Biochemist: The target is the DUF3791 domain-containing protein from Adlercreutzia.

Target sequence: MKYARIIDAMARLGQMTPEEAMDVFYNAPLMPLIQEGVADLHCRSDEYLAKEILRDAGLPACDSPGPSSQSVER

Starting minibinder sequence: SSEIDKYKFLFWLILKDFAEEIKNLPEVGEVEEVKKNVKEMSNNELLEAMNKISEILEIYKDELGAIATILMALIRMIIKEVKAQQ

All the structures and binding outcomes we discuss are computed predictions, not measurements.

In the first round, binder Leu10 goes to Gly. What happens?

Structural biologist: The substitution is predicted to be harmless. Leu10, in the binder's first helix, rests against target Phe25 and Tyr26, whereas glycine has no side chain and makes no lasting contact. Nearby contacts shift: binder Ile14 picks up target Tyr3 and Ala4, which may compensate, while binder Tyr7 loses its hydrogen bond to target Asp23. With nothing gained overall, the starting design remains the parent, the best design so far and the basis for the next variant.

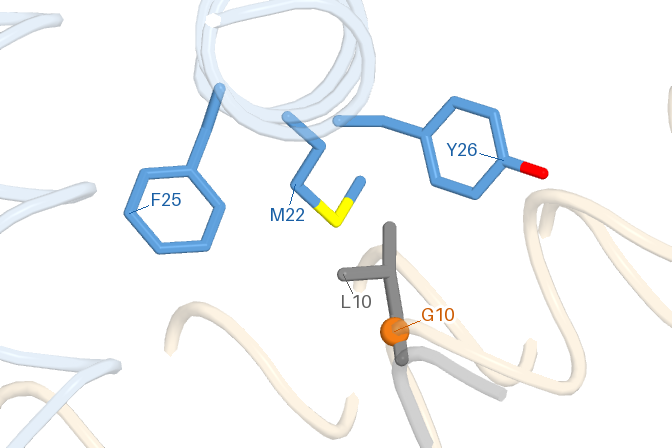
Binder Leu10 to Gly, with the old side chain in gray, the new residue in orange, and target Met22, Phe25 and Tyr26 in blue. Throughout, dashed lines are the polar contacts of just the one model drawn; the description keeps to bonds found in a majority of the models.

Biochemist: What about binder Lys6 to Ala?

Structural biologist: Predicted affinity is far lower. Lys6, also in the first helix, forms a salt bridge with target Asp23 and lies against target Tyr26. Alanine has neither the charge for the first job nor the reach for the second, which may be why the binder can no longer be placed reliably on the target.

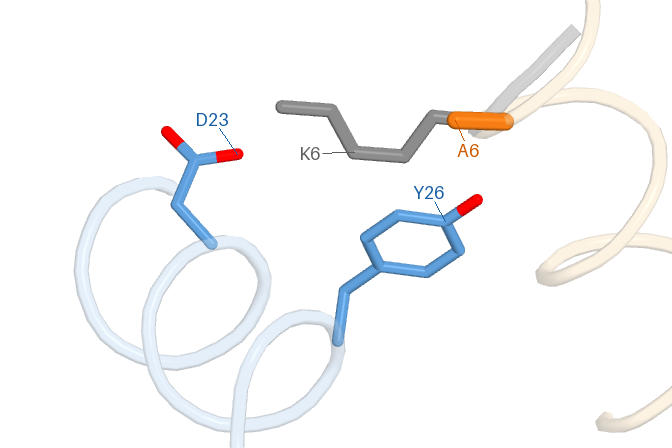
Binder Lys6 to Ala, laid onto the parent's pose beside target Asp23 and Tyr26.

Biochemist: How does binder Leu10 to Val fare?

Structural biologist: It is far inferior by the score. Where leucine meets target Phe25 and Tyr26, the valine variant has no trustworthy binding arrangement. Since glycine is tolerated, losing leucine's contacts cannot be the whole reason. Valine branches right beside the backbone, and that shape may fit poorly here.

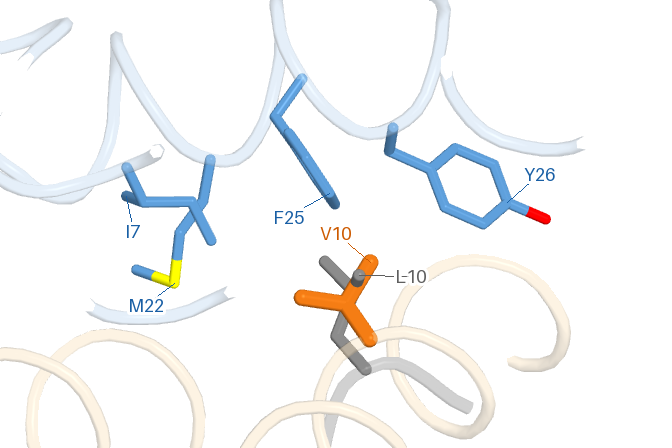
Binder Leu10 to Val, with target Ile7, Met22, Phe25 and Tyr26.

Biochemist: And binder Tyr7 to Asn?

Structural biologist: That is predicted to be very harmful. In the parent, this first-helix tyrosine hydrogen-bonds to target Asp23; with the shorter asparagine, the binder's placement becomes uncertain. The same bond disappears without penalty in the first round, so its loss alone does not explain the result.

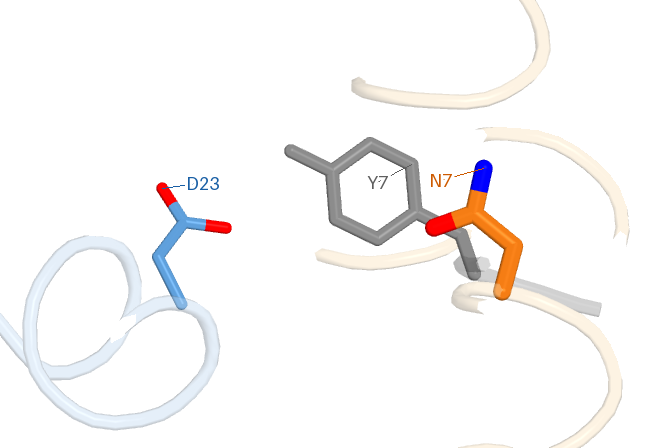
Binder Tyr7 to Asn, next to target Asp23.

Biochemist: What does binder Lys6 to Phe do?

Structural biologist: It lowers predicted affinity sharply, and no dependable complex emerges. An aromatic ring could in principle lie against target Tyr26, as lysine does, but it cannot replace the salt bridge to target Asp23. Bulk alone seems insufficient.

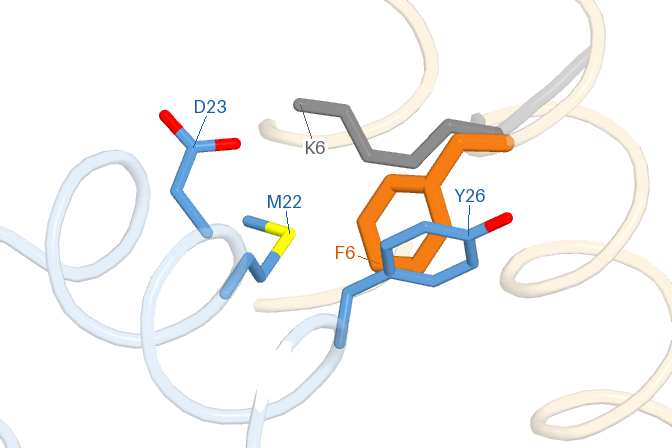
Binder Lys6 to Phe, superimposed on the parent's pose with target Met22, Asp23 and Tyr26.

Biochemist: And binder Lys6 to Met?

Structural biologist: This is inferior by the score, though less severely, and the docking is again uncertain. Methionine resembles lysine's long, flexible stem without its charged tip. All three replacements remove the positive charge facing target Asp23, which suggests that the charge matters.

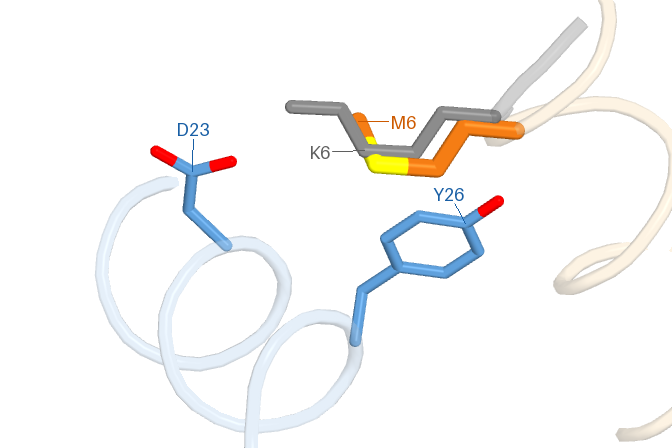
Binder Lys6 to Met, near target Asp23 and Tyr26.

Biochemist: The next round combines binder Asp17 to Leu, Ile70 to Leu and Ala73 to Tyr. What is the outcome?

Structural biologist: Together they are predicted to be very harmful. In the parent's first helix, Asp17 hydrogen-bonds to the backbone of target Lys2 and Tyr3. In its fourth helix, Ile70 nestles against target Ala4, Ile7 and Met22, and Ala73 meets target Glu19. The variant has no reliable placement. A leucine side chain cannot make aspartate's hydrogen bonds, and tyrosine might crowd alanine's space, but the blame cannot be assigned to one substitution.

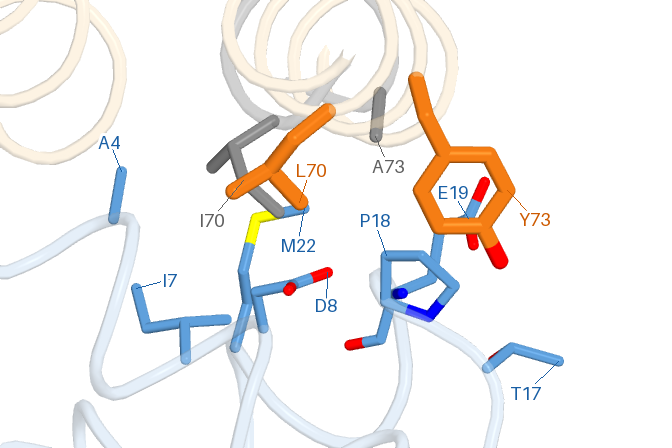
Binder Ile70 to Leu and Ala73 to Tyr, laid onto the parent's pose, with target residues including Ala4, Ile7, Glu19 and Met22.

Biochemist: What about binder Leu10 to Val, Asp17 to Phe and Glu21 to Asp together?

Structural biologist: Predicted affinity is much lower, with no convincing bound arrangement. Phenylalanine cannot reproduce binder Asp17's hydrogen bonds, and shortening Glu21, further along the first helix, may strain its salt bridge to target Lys2. However, Leu10 to Val is very damaging alone, so this says little about the other two.

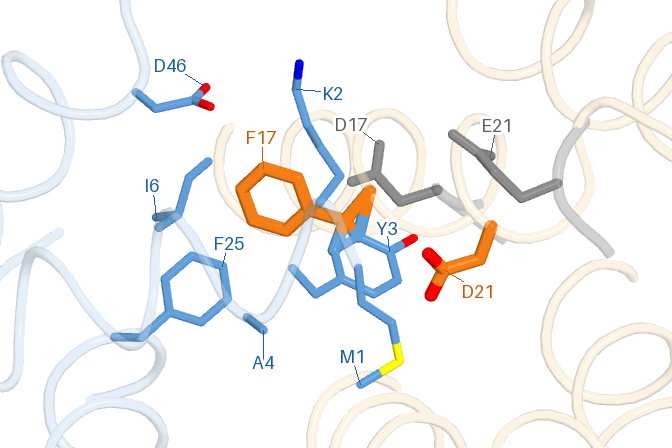
Binder Asp17 to Phe and Glu21 to Asp, with target residues including Met1, Lys2, Tyr3 and Ala4.

Biochemist: How does binder Leu10 to Pro compare with the parent?

Structural biologist: It is inferior by the score. The complex is too uncertain to show what replaces leucine's contacts with target Phe25 and Tyr26. Proline lacks the backbone hydrogen-bond donor that a helix uses. Taken with valine and glycine, it suggests that this position tolerates an absent side chain better than crowding near the backbone.

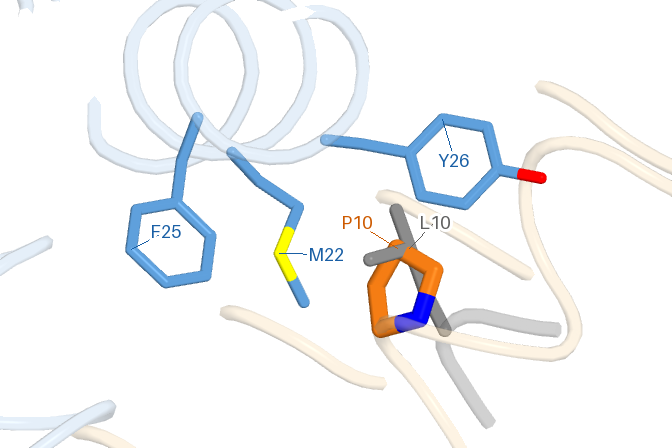
Binder Leu10 to Pro, beside target Met22, Phe25 and Tyr26.

Biochemist: And binder Asp17 to Tyr, on its own?

Structural biologist: The substitution is predicted to be very harmful. Aspartate's compact carboxylate suits the backbone of target Lys2 and Tyr3, where a loop enters a helix and amide groups are typically free to donate hydrogen bonds. A large ring probably cannot take that role, and the variant finds no well-defined position on the target.

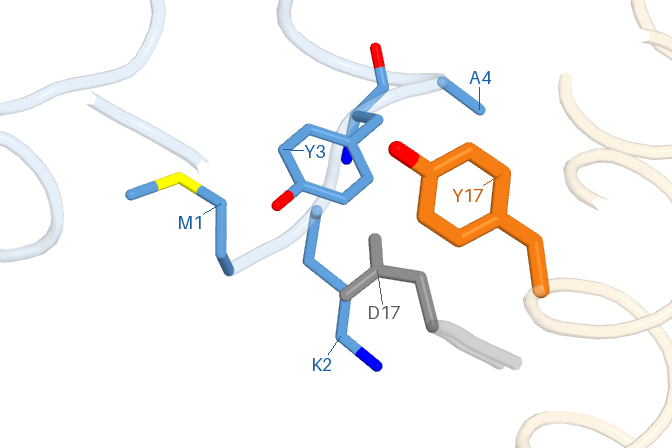
Binder Asp17 to Tyr, overlaid on the parent's pose with target Met1, Lys2, Tyr3 and Ala4.

Biochemist: What follows from binder Leu13 to Asn, Arg76 to His and Met77 to His?

Structural biologist: The set is predicted to be harmless but no improvement, so the starting design is still the parent. In the first helix, Asn13 keeps leucine's contact with target Tyr3. In the fourth, His77 still touches target Glu19, while His76 gives up arginine's salt bridge to it. That bridge appears dispensable in this combination, though new contacts from binder Ile14 to target Tyr3 and Ala4 could mask a cost.

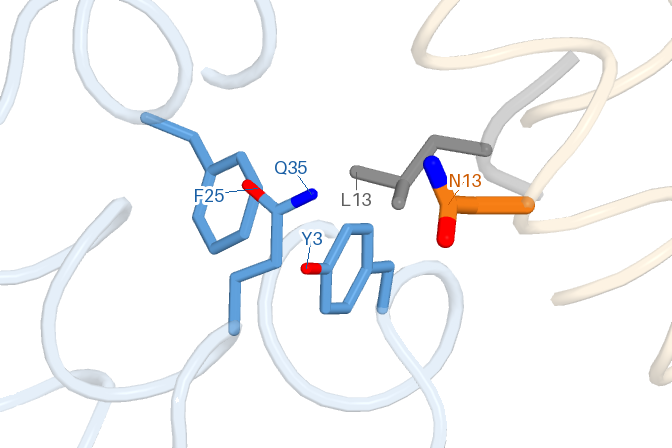
Binder Leu13 to Asn, with target Tyr3, Phe25 and Gln35.

Biochemist: What about binder Trp12 to Glu?

Structural biologist: Predicted affinity is far higher, and this variant becomes the parent. Neither residue at this first-helix position holds a steady contact with the target. Elsewhere, binder Ile14 gains contacts with target Tyr3 and Ala4, and binder Asp17 gains a hydrogen bond to the backbone of target Ala4, while binder Tyr7 and Phe18 lose contacts. Those shifts also occur in the first round without benefit, so they do not explain the gain. Perhaps replacing a bulky ring with a charged, helix-friendly residue suits the binder's own fold.

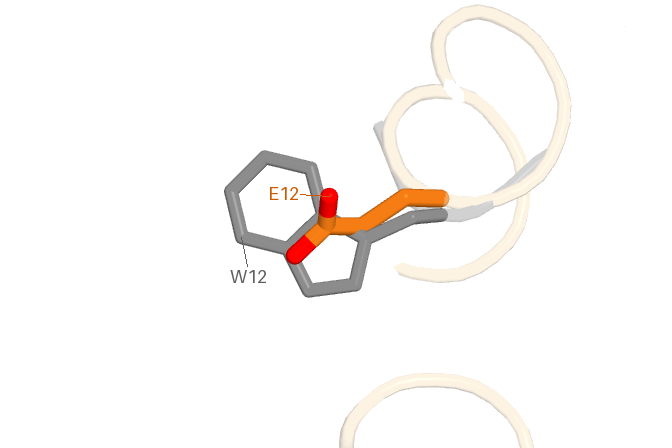
Binder Trp12 to Glu, with no target residue close enough to be drawn.

Biochemist: How does binder Leu13 to Arg fare?

Structural biologist: It is inferior to the new parent by the score. Leu13 here touches target Tyr3 and Gln35, whereas arginine keeps only Tyr3. Binder Asp17 loses its bond to the backbone of target Ala4, binder Met77 parts from target Met22, and binder Glu3 comes near the like-charged target Asp23. The long, charged side chain may disturb how the whole binder sits.

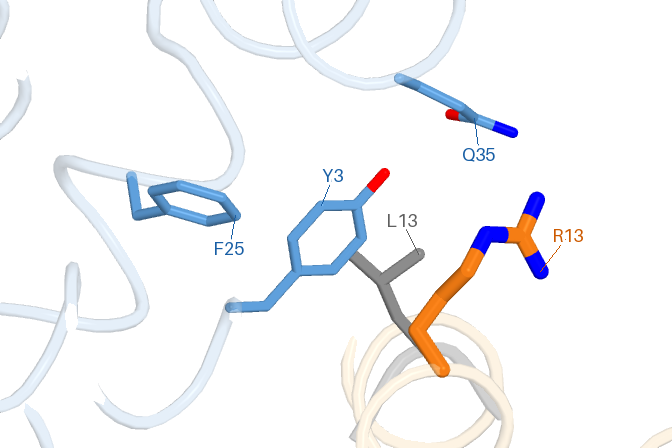
Binder Leu13 to Arg, near target Tyr3, Phe25 and Gln35.

Biochemist: And binder Met50 to Ser?

Structural biologist: This is predicted to be helpful, and Ser50 joins Glu12 in the parent. The position is in the third helix, where neither side chain has a lasting target contact. Binder Ile70 does add a contact with target Pro18, so the effect may be indirect, through a small adjustment of the binder's helices.

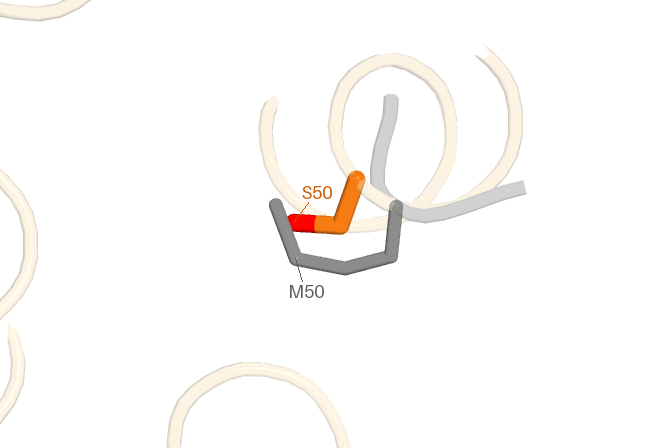
Binder Met50 to Ser, with no target residue near enough to show.

Biochemist: What does binder Glu20 to Tyr do?

Structural biologist: Predicted affinity is essentially unchanged, and the parent stays. Glu20, in the first helix, only grazes target Lys2, and tyrosine makes no persistent contact. The position seems peripheral to the interface.

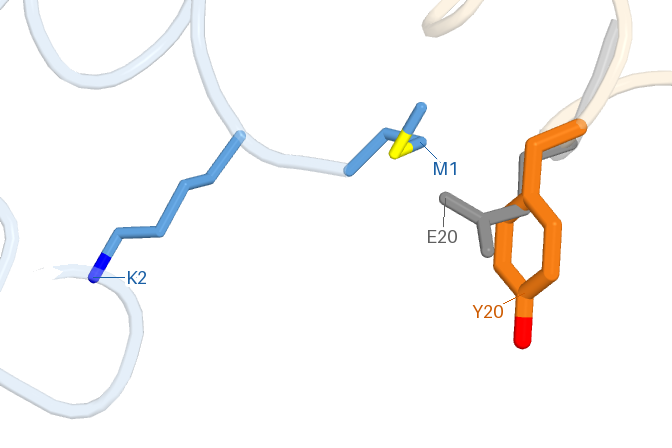
Binder Glu20 to Tyr, with target Met1 and Lys2.

Biochemist: What about binder Asp17 to Glu?

Structural biologist: It is predicted to be harmful. In this parent, Asp17 lies against target Lys2 and Tyr3 and hydrogen-bonds to the backbone of Tyr3 and Ala4. Glutamate keeps all that, adding a contact with target Met1 and a bond to the Lys2 backbone, but binder Ile70 loses target Pro18. More local contacts need not mean a better fit: the extra methylene may nudge the binder out of position.

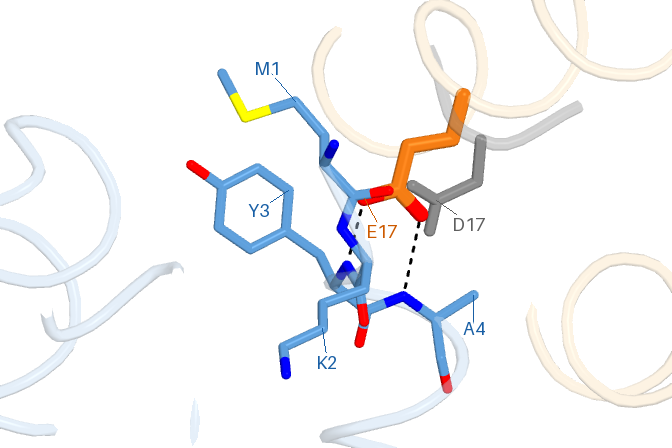
Binder Asp17 to Glu, beside target Met1, Lys2, Tyr3 and Ala4.

Biochemist: How do binder Ile14 to Leu, Phe18 to Leu and Val34 to Ile do together?

Structural biologist: The combination is superior by the score, and all three are carried forward. In the first helix, Ile14 only brushes target Ala4 and Ile7, whereas Leu14 settles against target Tyr3 and Ala4. Binder Glu21 also gains packing against target Lys2. Binder positions 18, in the first helix, and 34, in the second, have no steady target contact before or after. A snugger nonpolar fit at position 14 is plausible, but no variant isolates it.

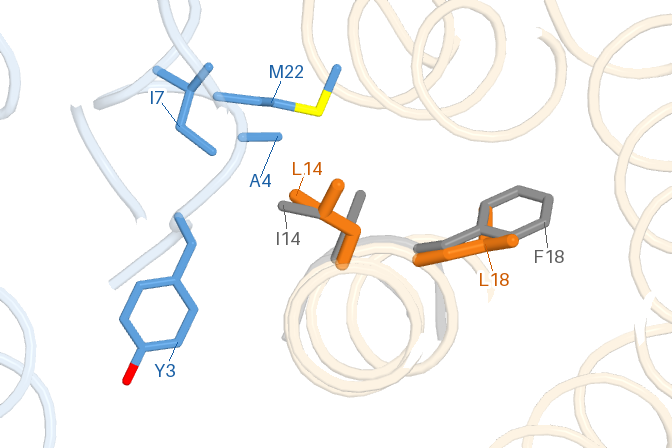
Binder Ile14 to Leu and Phe18 to Leu, with target Tyr3, Ala4, Ile7 and Met22.

Biochemist: And binder Asp17 to Glu on this parent?

Structural biologist: Predicted affinity is lower again, so aspartate stays. Glutamate reaches target Met1 and adds a bond to the backbone of target Lys2, but no longer packs against Lys2. Binder Glu21 and Ile67 also lose their packing against that lysine, and binder Leu14 loses target Tyr3. The same outcome in two parents suggests that length matters here even when charge is preserved.

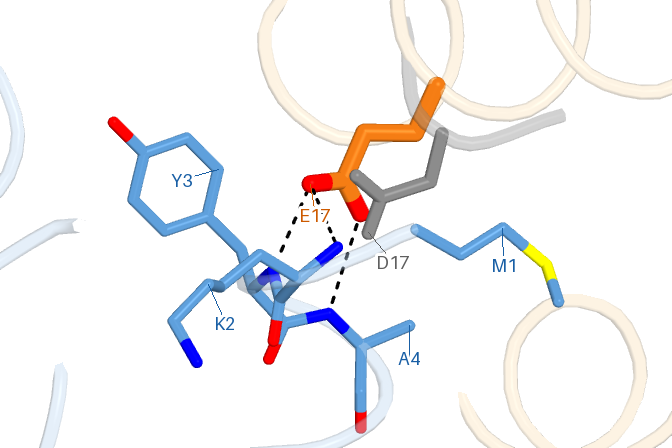
Binder Asp17 to Glu, with target Met1, Lys2, Tyr3 and Ala4.

Biochemist: Which design is best overall?

Structural biologist: The one carrying Trp12 to Glu, Ile14 to Leu, Phe18 to Leu, Val34 to Ile and Met50 to Ser. It is far superior to the start by the score, and its interface is predicted with confidence.

Its sequence is: SSEIDKYKFLFELLLKDLAEEIKNLPEVGEVEEIKKNVKEMSNNELLEASNKISEILEIYKDELGAIATILMALIRMIIKEVKAQQ

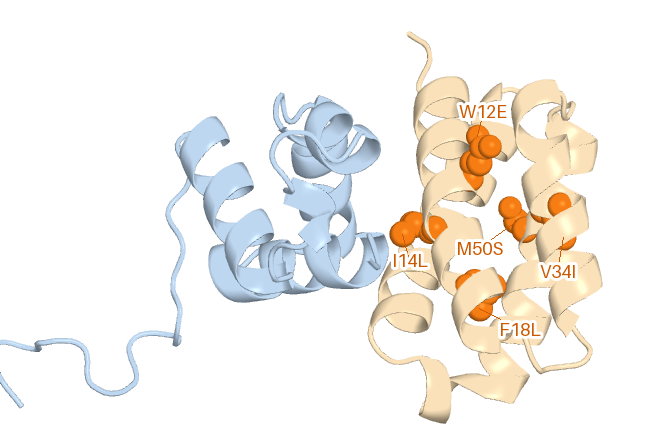
The whole final complex, with the target in pale blue, the binder in pale orange and the side chains that differ from the start as orange spheres.

Biochemist: So what does this target want from a binder?

Structural biologist: The predictions favor two helices presenting a nonpolar surface, with polar anchors on the first. One anchor is a long, positive side chain at binder position 6, where lysine pairs with target Asp23 and leans on Tyr26. The other is a short carboxylate, binder Asp17, bonding to the backbone of target Tyr3 and Ala4. Between them, binder Phe9 and Leu10 cover target Tyr26, and binder Leu13 and Leu14 meet target Tyr3.

On the fourth helix, binder Ile70 fits among target Ala4, Ile7, Asp8, Pro18 and Met22, with binder Leu74 and Met77 also against Met22. Salt bridges join binder Glu21 to target Lys2 and binder Arg76 to target Glu19, though the latter appears expendable. None of these binder positions is varied alone, so their needs are less certain.

Away from the contact surface, the predictions favor Glu12 and Ser50 over the larger hydrophobic originals. In the binder, they argue against an uncharged residue at position 6, asparagine at 7, valine or proline at 10, arginine at 13, and a longer or aromatic side chain at 17.